# Side-chain replacements in a nanobody directed at a rhodanese-like domain-containing protein

The nanobody examined here covers a surface of a rhodanese-like domain-containing protein made up of a strand near the amino terminus, the loop leading into it and the end of a neighbouring helix. The patch mixes acidic and basic side chains with aliphatic ones and offers exposed backbone for hydrogen bonding. All structures and binding outcomes described here come from computation, and none from experiment.

Target sequence: MTDAVNHDAELDASGLNCPLPLLKAKMELNRLASGAVLKVIATDAGSQRDFRTFARLAGHVLLHEEADNGVYRYWLRKA

Starting nanobody sequence: DVQLVESGGGLVQPGGSLRLSCAASGFTFSDYTMSWFRQAPGKEREFIGAIRAGKGSTYYAVSEKGRFTISRDNSKNTLYLQMNSLRPEDTAVYYCAARDGITVMKGARYYDYWGQGTLVTVSS

This is the structural model for those sequences.
């Protein structure tokens, strides 16, 4: 159905282990305009701490996150 | 020189099907995420869906609801859009677009290369 937050880009990093989901998200955020929202899909539980820490330190806004049966979703707004 | 050339558009009756092709040249096709957009008269370009670089998982806009299938043939440098159960509201110019990397971008402004478009008219 409809995602909880609208997004401008989607990175599917499922099946990748840390630190790859975060590294790929960093690369894609650098290519986005300020204010754009990147949705990231991951399946590594360690990604939850990584994305929370990254957003805070980099100044991006973690608008929303979901966890459902080993699938984690993050919506990050580029600063 | 990069070129994307769409083909396969035309007039089709409601409920019908149509297959669009986008022939690509001038770049390493398999490294690019390929997308379809459409633009109806008086509207902005609307994202339909994408197929990612490499092995090519797909992403579809919610509005198409399973009527459209995107595929690619990397050996032929060709992107496809299979459209089924067509409705008058699907009438538009259909464009293919390309962007390097695996991230699906829903905004037209993020795509580097565009075709000229092919007209699809759904009318009885």
């Amino acid at each position: 159905m409809t995602d909880a937050v609208n997004h401008d880009a989607e990175l599917d990093a499922s099946g990748l282990n840390c630190p790859l989901p975060l590294l790929k998200a960093k690369m894609e955020l650098n290519r986005l305009a300020s204010g754009a929202v990147l949705k990231v899909i991951a399946t590594d539980a360690g990604s939850q701490r990584d994305f929370r820490t990254f957003a805070r330190l980099a100044g991006h806004v973690l608008l929303h996150e979901e966890a459902d049966n080993g699938v984690y979703r993050y919506w990050l707004r580029k600063a | 020189d990069v070129q994307l050339v769409e083909s396969g558009g035309g007039l089709v009756q409601p409920g019908g099907s149509l297959r669009l092709s986008c022939a690509a040249s001038g770049f390493t096709f398999s490294d690019y995420t390929m997308s379809w957009f459409r633009q109806a008269p008086g509207k902005e370009r609307e994202f339909i869906g994408a197929i990612r670089a490499g092995k090519g998982s797909t992403y579809y806009a919610v509005s198409e609801k399973g009527r459209f299938t995107i595929s690619r043939d990397n050996s032929k440098n060709t992107l496809y859009l299979q459209m089924n159960s067509l409705r008058p509201e699907d009438t538009a110019v259909y464009y293919c677009a390309a962007r390097d990397g695996i991230t699906v971008m829903k905004g037209a402004r993020y795509y580097d290369y565009w075709g000229q478009g092919t007209l699809v008219t759904v009318s009885s």

Residues are numbered sequentially along each chain, without an antibody numbering scheme. In the starting model, the binder's CDR3 pairs its backbone with target Asp8 and Glu10, lies against Ala9, Leu11 and Leu32, and forms salt bridges with Glu28 and Arg31 of the helix. CDR2 meets target His7 and Glu10. Each design introduces replacements into the best nanobody so far, called the parent sequence, and is compared with it.

(1) Met105Ile/Asp112Glu is predicted to boost binding greatly and becomes the parent sequence. In CDR3, Met105 rests against target Ala9 and Leu32, whereas isoleucine keeps only the Ala9 contact. Neither acid at position 112 engages the target steadily. A shorter, less flexible side chain may sit better beside the target strand, although the paired replacements cannot be credited separately.

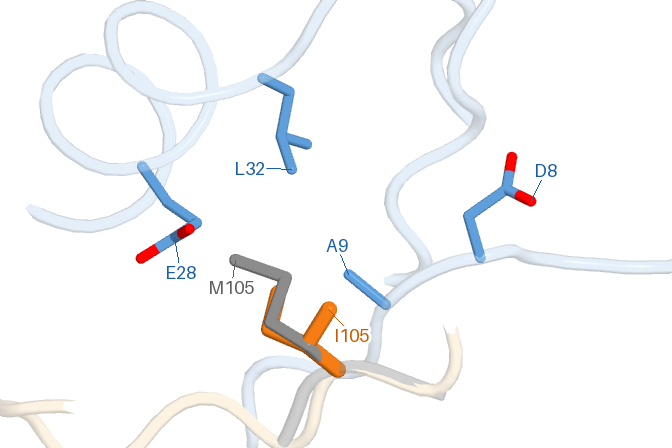
Met105Ile near target Ala9 and Leu32, with the old side chain gray, the new one orange and target residues blue. In every panel, a dashed line is a polar contact in that particular model; a bond that most other predictions lack is treated as absent in the text.

(2) Tyr110Trp is predicted to diminish binding sharply and is set aside. This CDR3 tyrosine lies against target Leu32 and hydrogen bonds to the backbone of Ala33. With tryptophan, the nanobody cannot be placed reliably, perhaps because the larger ring cannot reproduce that combination of packing and polar contact.

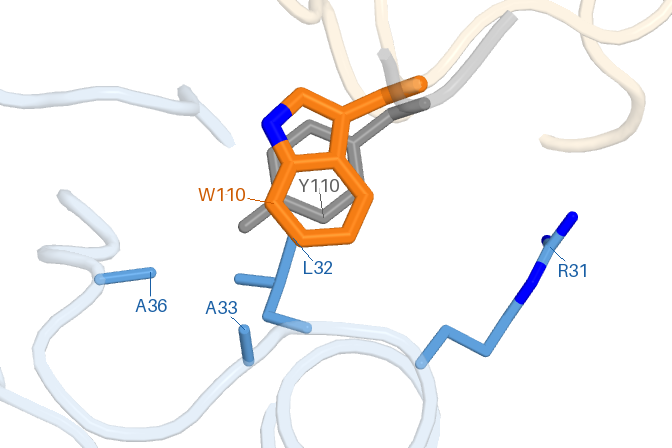
Tyr110Trp beside target Arg31, Leu32, Ala33 and Ala36.

(3) With Ser57Ile, in CDR2, predicted binding is greatly diminished, and the parent sequence stands. Serine has no persistent target contact, yet the isoleucine design lacks a dependable bound model. The contacts do not explain this loss.

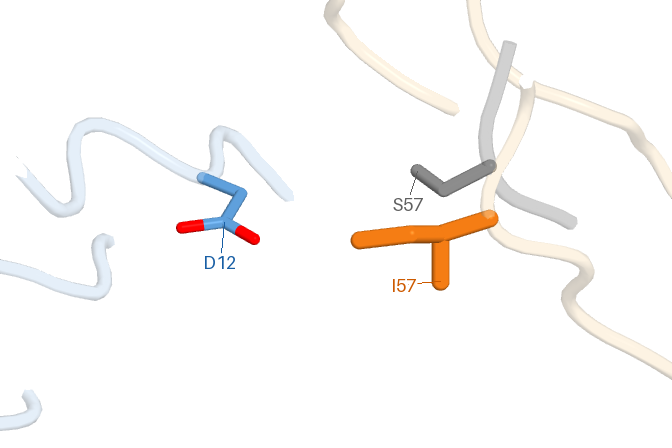
Ser57Ile near target Asp12.

(4) Ser57Thr/Glu112Asp is predicted to boost binding, and both replacements are carried forward. Thr57, like serine, makes no steady contact, and the restored Asp112 only grazes target Arg31. Elsewhere, binder Lys55 gains a salt bridge with target Asp12, so the benefit may be indirect. Threonine is branched like isoleucine but keeps a hydroxyl, which suggests that polarity matters at position 57.

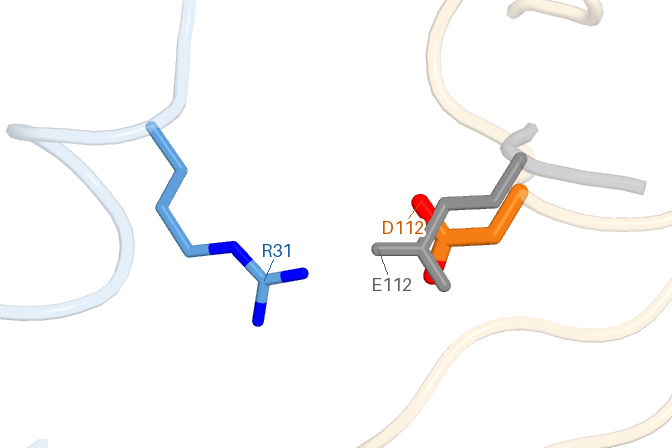
Glu112Asp near target Arg31.

(5) Ile102Ala diminishes predicted binding by a wide margin and is not kept. In CDR3, isoleucine packs against target Leu11, while alanine merely brushes Glu10. A methyl group is probably too short to cover the leucine and shield it from water.

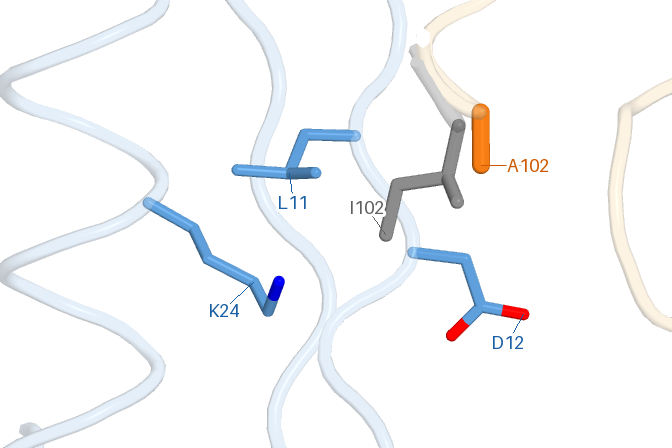
Ile102Ala with target Leu11, Asp12 and Lys24.

(6) Ile105Tyr is predicted to diminish binding strongly, so isoleucine stays. Tyrosine retains the contact with target Ala9, reaches Leu32 and hydrogen bonds to Glu28. However, binder Arg99 loses its salt bridge with Glu28, and binder Thr103 no longer rests on target Leu11. The bulky ring appears to gain its contacts at the expense of more valuable ones nearby.

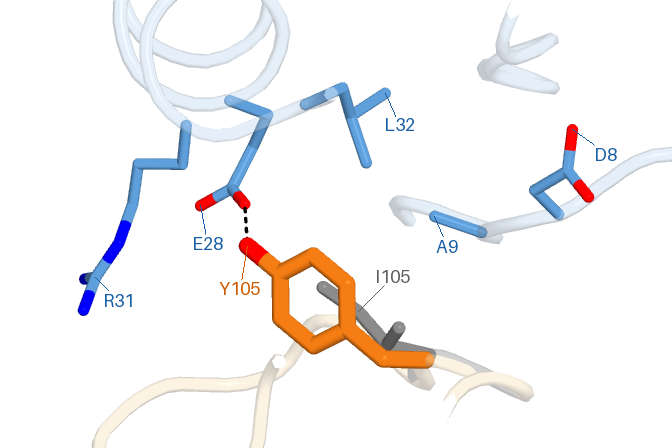
Ile105Tyr among target Ala9, Glu28 and Leu32.

(7) Ile102Tyr/Gly107Arg leaves predicted binding essentially unchanged, and the parent sequence is retained. Tyr102 gives up the packing of isoleucine against target Leu11 and finds no stable partner. Further along CDR3, Arg107 lies against target Asp8 and forms a salt bridge with it, where glycine hardly makes contact. Binder Thr103 also gains packing against target Glu10. Gains and losses may cancel.

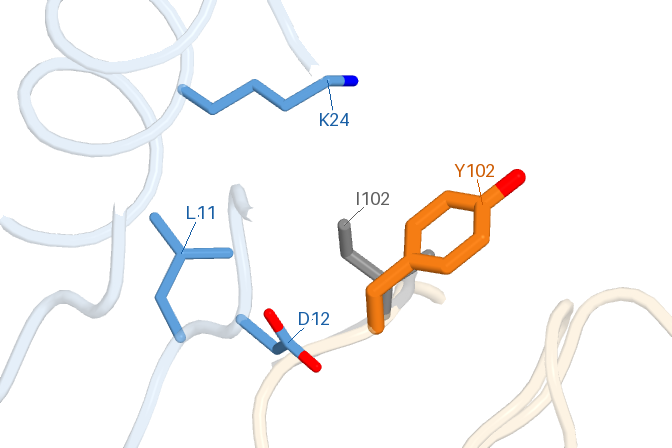
Ile102Tyr with target Leu11, Asp12 and Lys24.

(8) For Val104Ile/Ile105Met, the prediction is greatly diminished binding, and the pair is dropped. In the parent sequence, Val104 shares a backbone hydrogen bond with target Glu10 and Ile105 meets Ala9; the new design has no trustworthy bound arrangement. Extra bulk may disturb the backbone pairing, but its effect cannot be separated from the return of methionine.

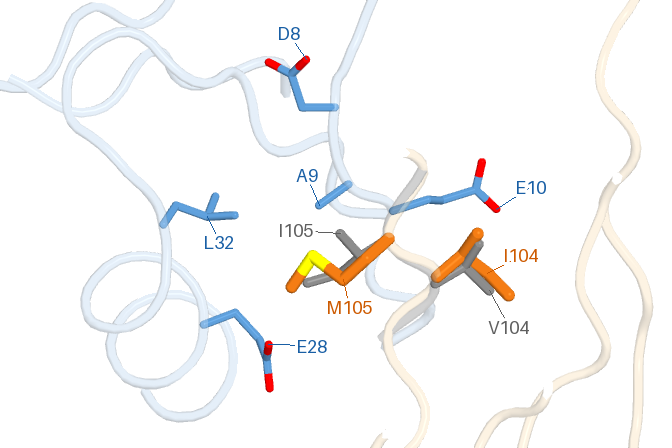
Val104Ile/Ile105Met alongside target Asp8, Ala9, Glu10 and Leu32.

(9) Arg52Lys/Tyr59Ser is predicted to diminish binding severely and is not adopted. In CDR2, Arg52 forms a salt bridge with target Glu10, while Tyr59 lies against that glutamate and hydrogen bonds to His7. After the replacements, the nanobody's position is uncertain. Lysine keeps the charge without the broad guanidinium group, and serine lacks the ring, so either could contribute.

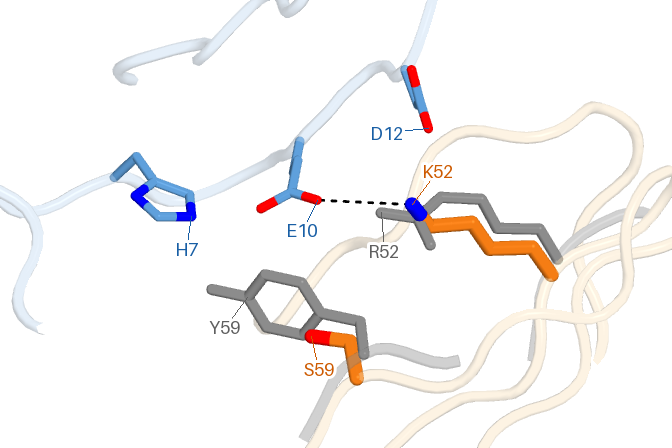
Arg52Lys/Tyr59Ser facing target His7, Glu10 and Asp12.

(10) With Arg52Pro/Arg99Pro, binding is predicted to diminish greatly, and both arginines stay. Arg52 normally pairs with target Glu10, and Arg99 of CDR3 with Glu28, despite the like charge of target Arg31 nearby. No reliable complex emerges with the prolines, which remove these charges and restrict the backbone. Lost salt bridges and altered loop shape are both plausible causes.

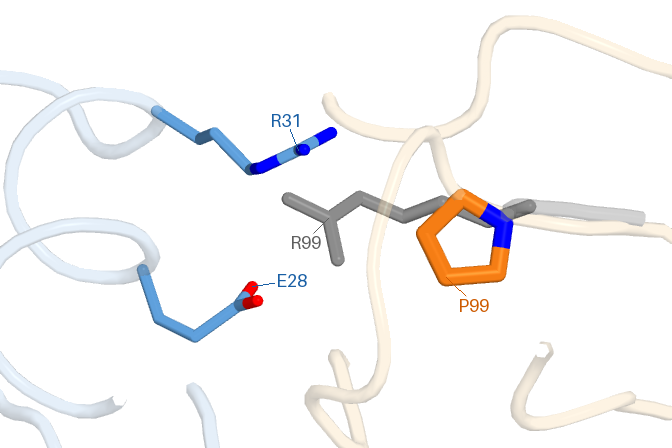
Arg99Pro beside target Glu28 and Arg31.

(11) Tyr59Ser alone is predicted to diminish binding strongly and is discarded. Serine hydrogen bonds to target Glu10 but loses the ring's packing on that residue and the hydrogen bond to His7. Binder Lys106 also loses its hydrogen bond to the His7 backbone. Tyrosine's reach and flat surface therefore seem important. This replacement could account for the loss in design 9, leaving the effect of Arg52Lys unresolved.

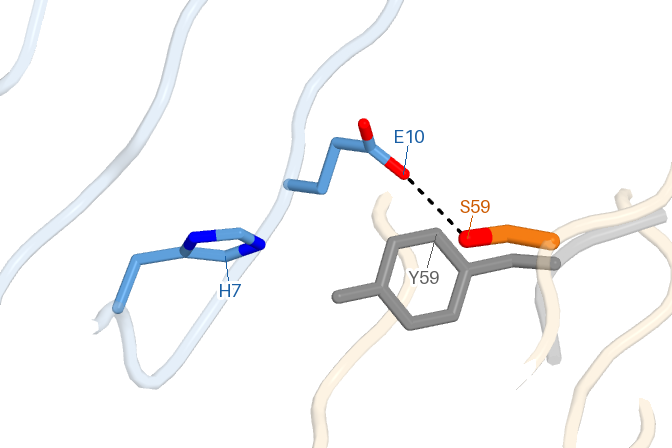
Tyr59Ser facing target His7 and Glu10.

(12) Gly107Arg alone is predicted to boost binding and enters the parent sequence. Where glycine only skims target Asp8, arginine packs against it and forms a salt bridge, a good chemical match for this acidic loop. Since the same replacement brings no net gain in design 7, Ile102Tyr probably offsets it there, in keeping with the value of covering target Leu11.

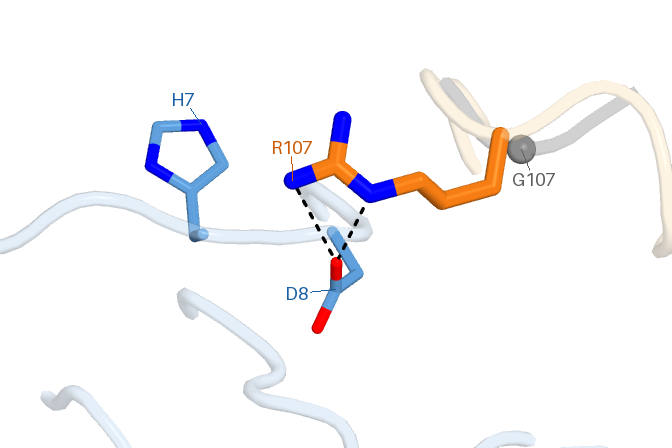
Gly107Arg next to target His7 and Asp8.

(13) Thr103Gly greatly diminishes predicted binding, and threonine is kept. This CDR3 residue fits against target Glu10, Leu11 and Glu28 and hydrogen bonds to Glu28, linking strand and helix. The glycine design has no well-defined placement, plausibly because it removes that link and loosens the loop.

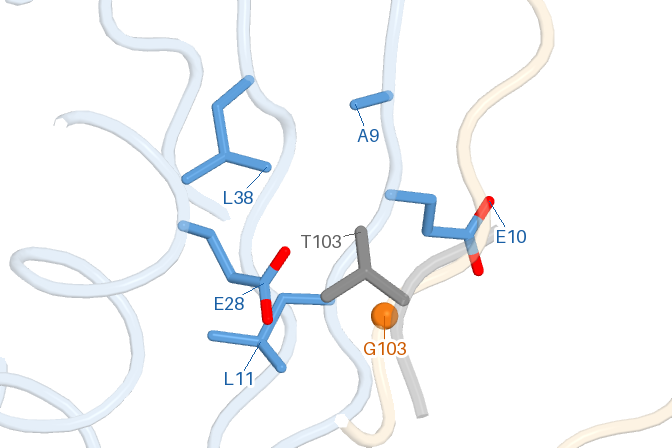
Thr103Gly among target Glu10, Leu11 and Glu28.

(14) Tyr59Val/Thr103Asp is predicted to diminish binding steeply and goes no further. No convincing complex is obtained. Valine cannot supply tyrosine's hydrogen bond to target His7, and aspartate would put a negative charge where threonine meets target Glu10 and Glu28. Both changes look unfavorable, but their shares are unknown.

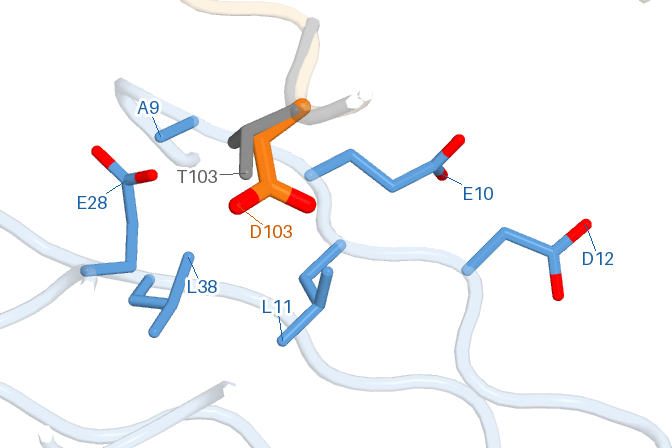
Thr103Asp laid onto the parent sequence's pose, with target Glu10, Leu11 and Glu28.

(15) For Tyr110Asn, predicted binding is much diminished, leaving the parent sequence in place. Asparagine makes only glancing contact with target Arg31 and Leu32, without tyrosine's packing against Leu32 or its hydrogen bond to the Ala33 backbone. The amide is probably too short to do either job.

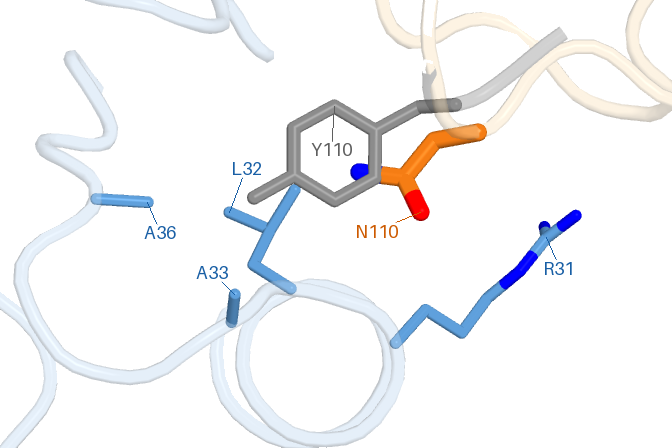
Tyr110Asn beside target Arg31, Leu32 and Ala33.

(16) Lys55Glu is predicted to diminish binding greatly and is not retained. In the current parent sequence, this CDR2 lysine only grazes target Ser14, and glutamate has no lasting contact, so direct contacts explain little. Repulsion is a possibility, because target Asp12 is close enough to pair with the lysine in design 4.

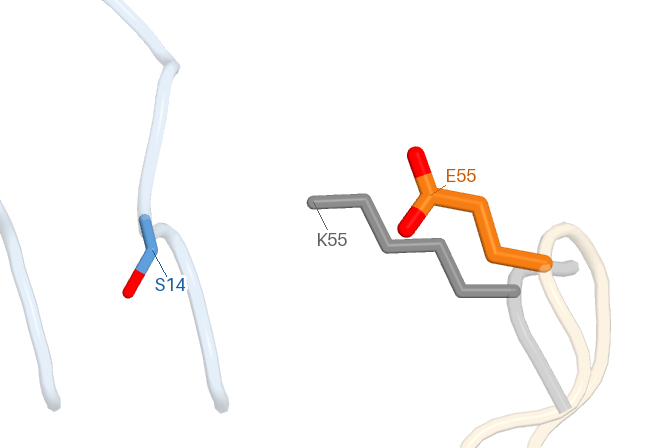
Lys55Glu near target Ser14.

(17) With Thr103Met, binding is predicted to diminish sharply, and the parent sequence stands. Methionine still touches target Leu11 and Glu28 and extends to Ala9 and Leu32, but it loses the Glu10 contact and the hydrogen bond to Glu28. Wider hydrophobic contact apparently cannot substitute for a compact side chain that gives the carboxylate a polar partner.

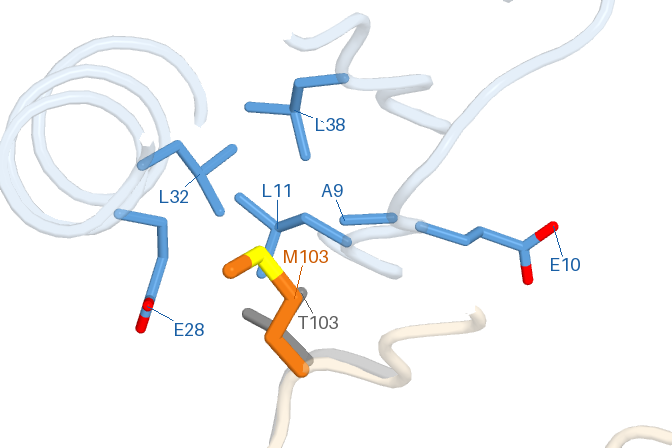
Thr103Met among target Ala9, Leu11, Glu28 and Leu32.

(18) Asp100Pro/Tyr110Phe is predicted to diminish binding severely, and neither replacement is kept. In CDR3, Asp100 holds target Arg31 through a salt bridge and a backbone hydrogen bond. Proline removes the charge and constrains the loop, while phenylalanine lacks the hydroxyl with which Tyr110 can bond to target Ala33. The resulting complex is too uncertain to interpret, and the two effects are not separated.

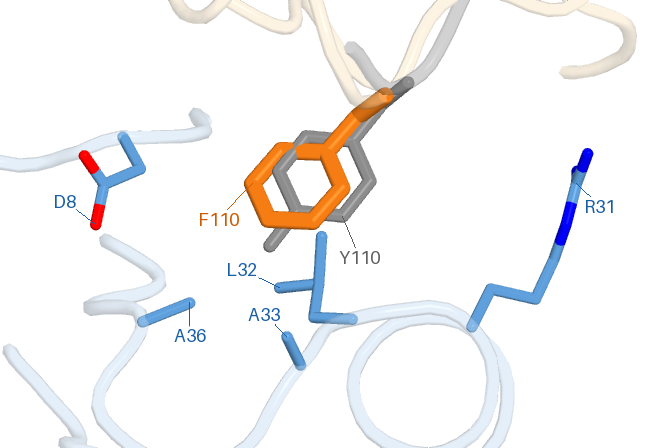
Tyr110Phe beside target Arg31, Leu32 and Ala33.

(19) Val104Asp diminishes predicted binding by a large margin and is set aside. Valine's backbone hydrogen bonds to that of target Glu10, and the aspartate design cannot be positioned with confidence. Aspartate could in principle make the same bond, but it favors an extended backbone less and would bring negative charge toward target Asp8 and Glu10.

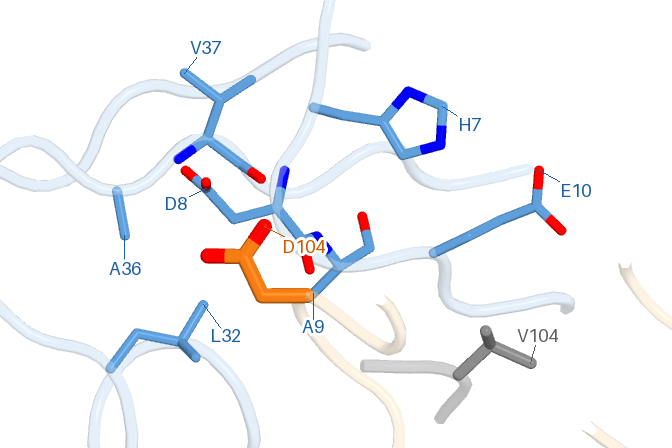
Val104Asp laid onto the parent sequence's pose, with target Asp8, Ala9 and Glu10.

The best sequence overall is that of design 12, which differs from the start by Ser57Thr/Met105Ile/Gly107Arg. Together these replacements are predicted to boost binding greatly, and the interface is modelled with confidence.

Final nanobody sequence: DVQLVESGGGLVQPGGSLRLSCAASGFTFSDYTMSWFRQAPGKEREFIGAIRAGKGTTYYAVSEKGRFTISRDNSKNTLYLQMNSLRPEDTAVYYCAARDGITVIKRARYYDYWGQGTLVTVSS

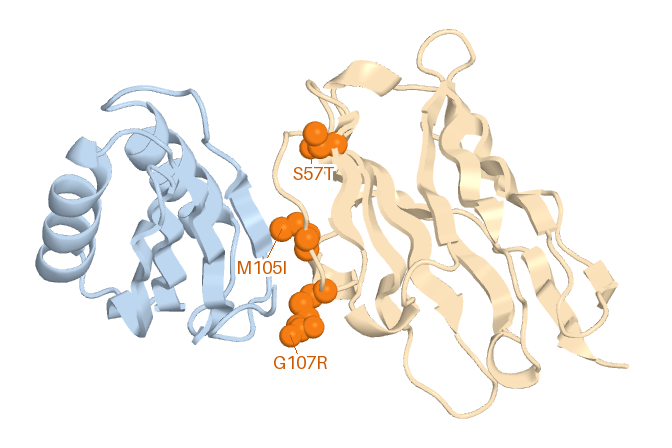
The final complex, with the target pale blue, the binder pale orange and side chains that differ from the start as orange spheres.

Against this target, the predictions favor a CDR3 whose backbone pairs with target Glu10 and Asp8 through Val104 and Lys106. Around that pairing, they favor branched aliphatic side chains at binder positions 102 and 105 to cover target Leu11 and Ala9, threonine at 103 to bond with Glu28, and arginine at 107 to meet Asp8. Tyrosine is preferred at binder positions 59 and 110, where it combines packing with hydrogen bonding. Binder Arg52, Arg99 and Asp100 complement target Glu10, Glu28 and Arg31, although none is varied alone. In CDR2, lysine at 55 and a small hydroxyl-bearing residue at 57 are also preferred, despite little direct contact.

The predictions disfavor new negative charge near the acidic strand, proline in place of salt-bridging residues, shortening of side chains that pack against the target, and added bulk at positions 103, 105 and 110, even where the larger residue reaches more of the surface.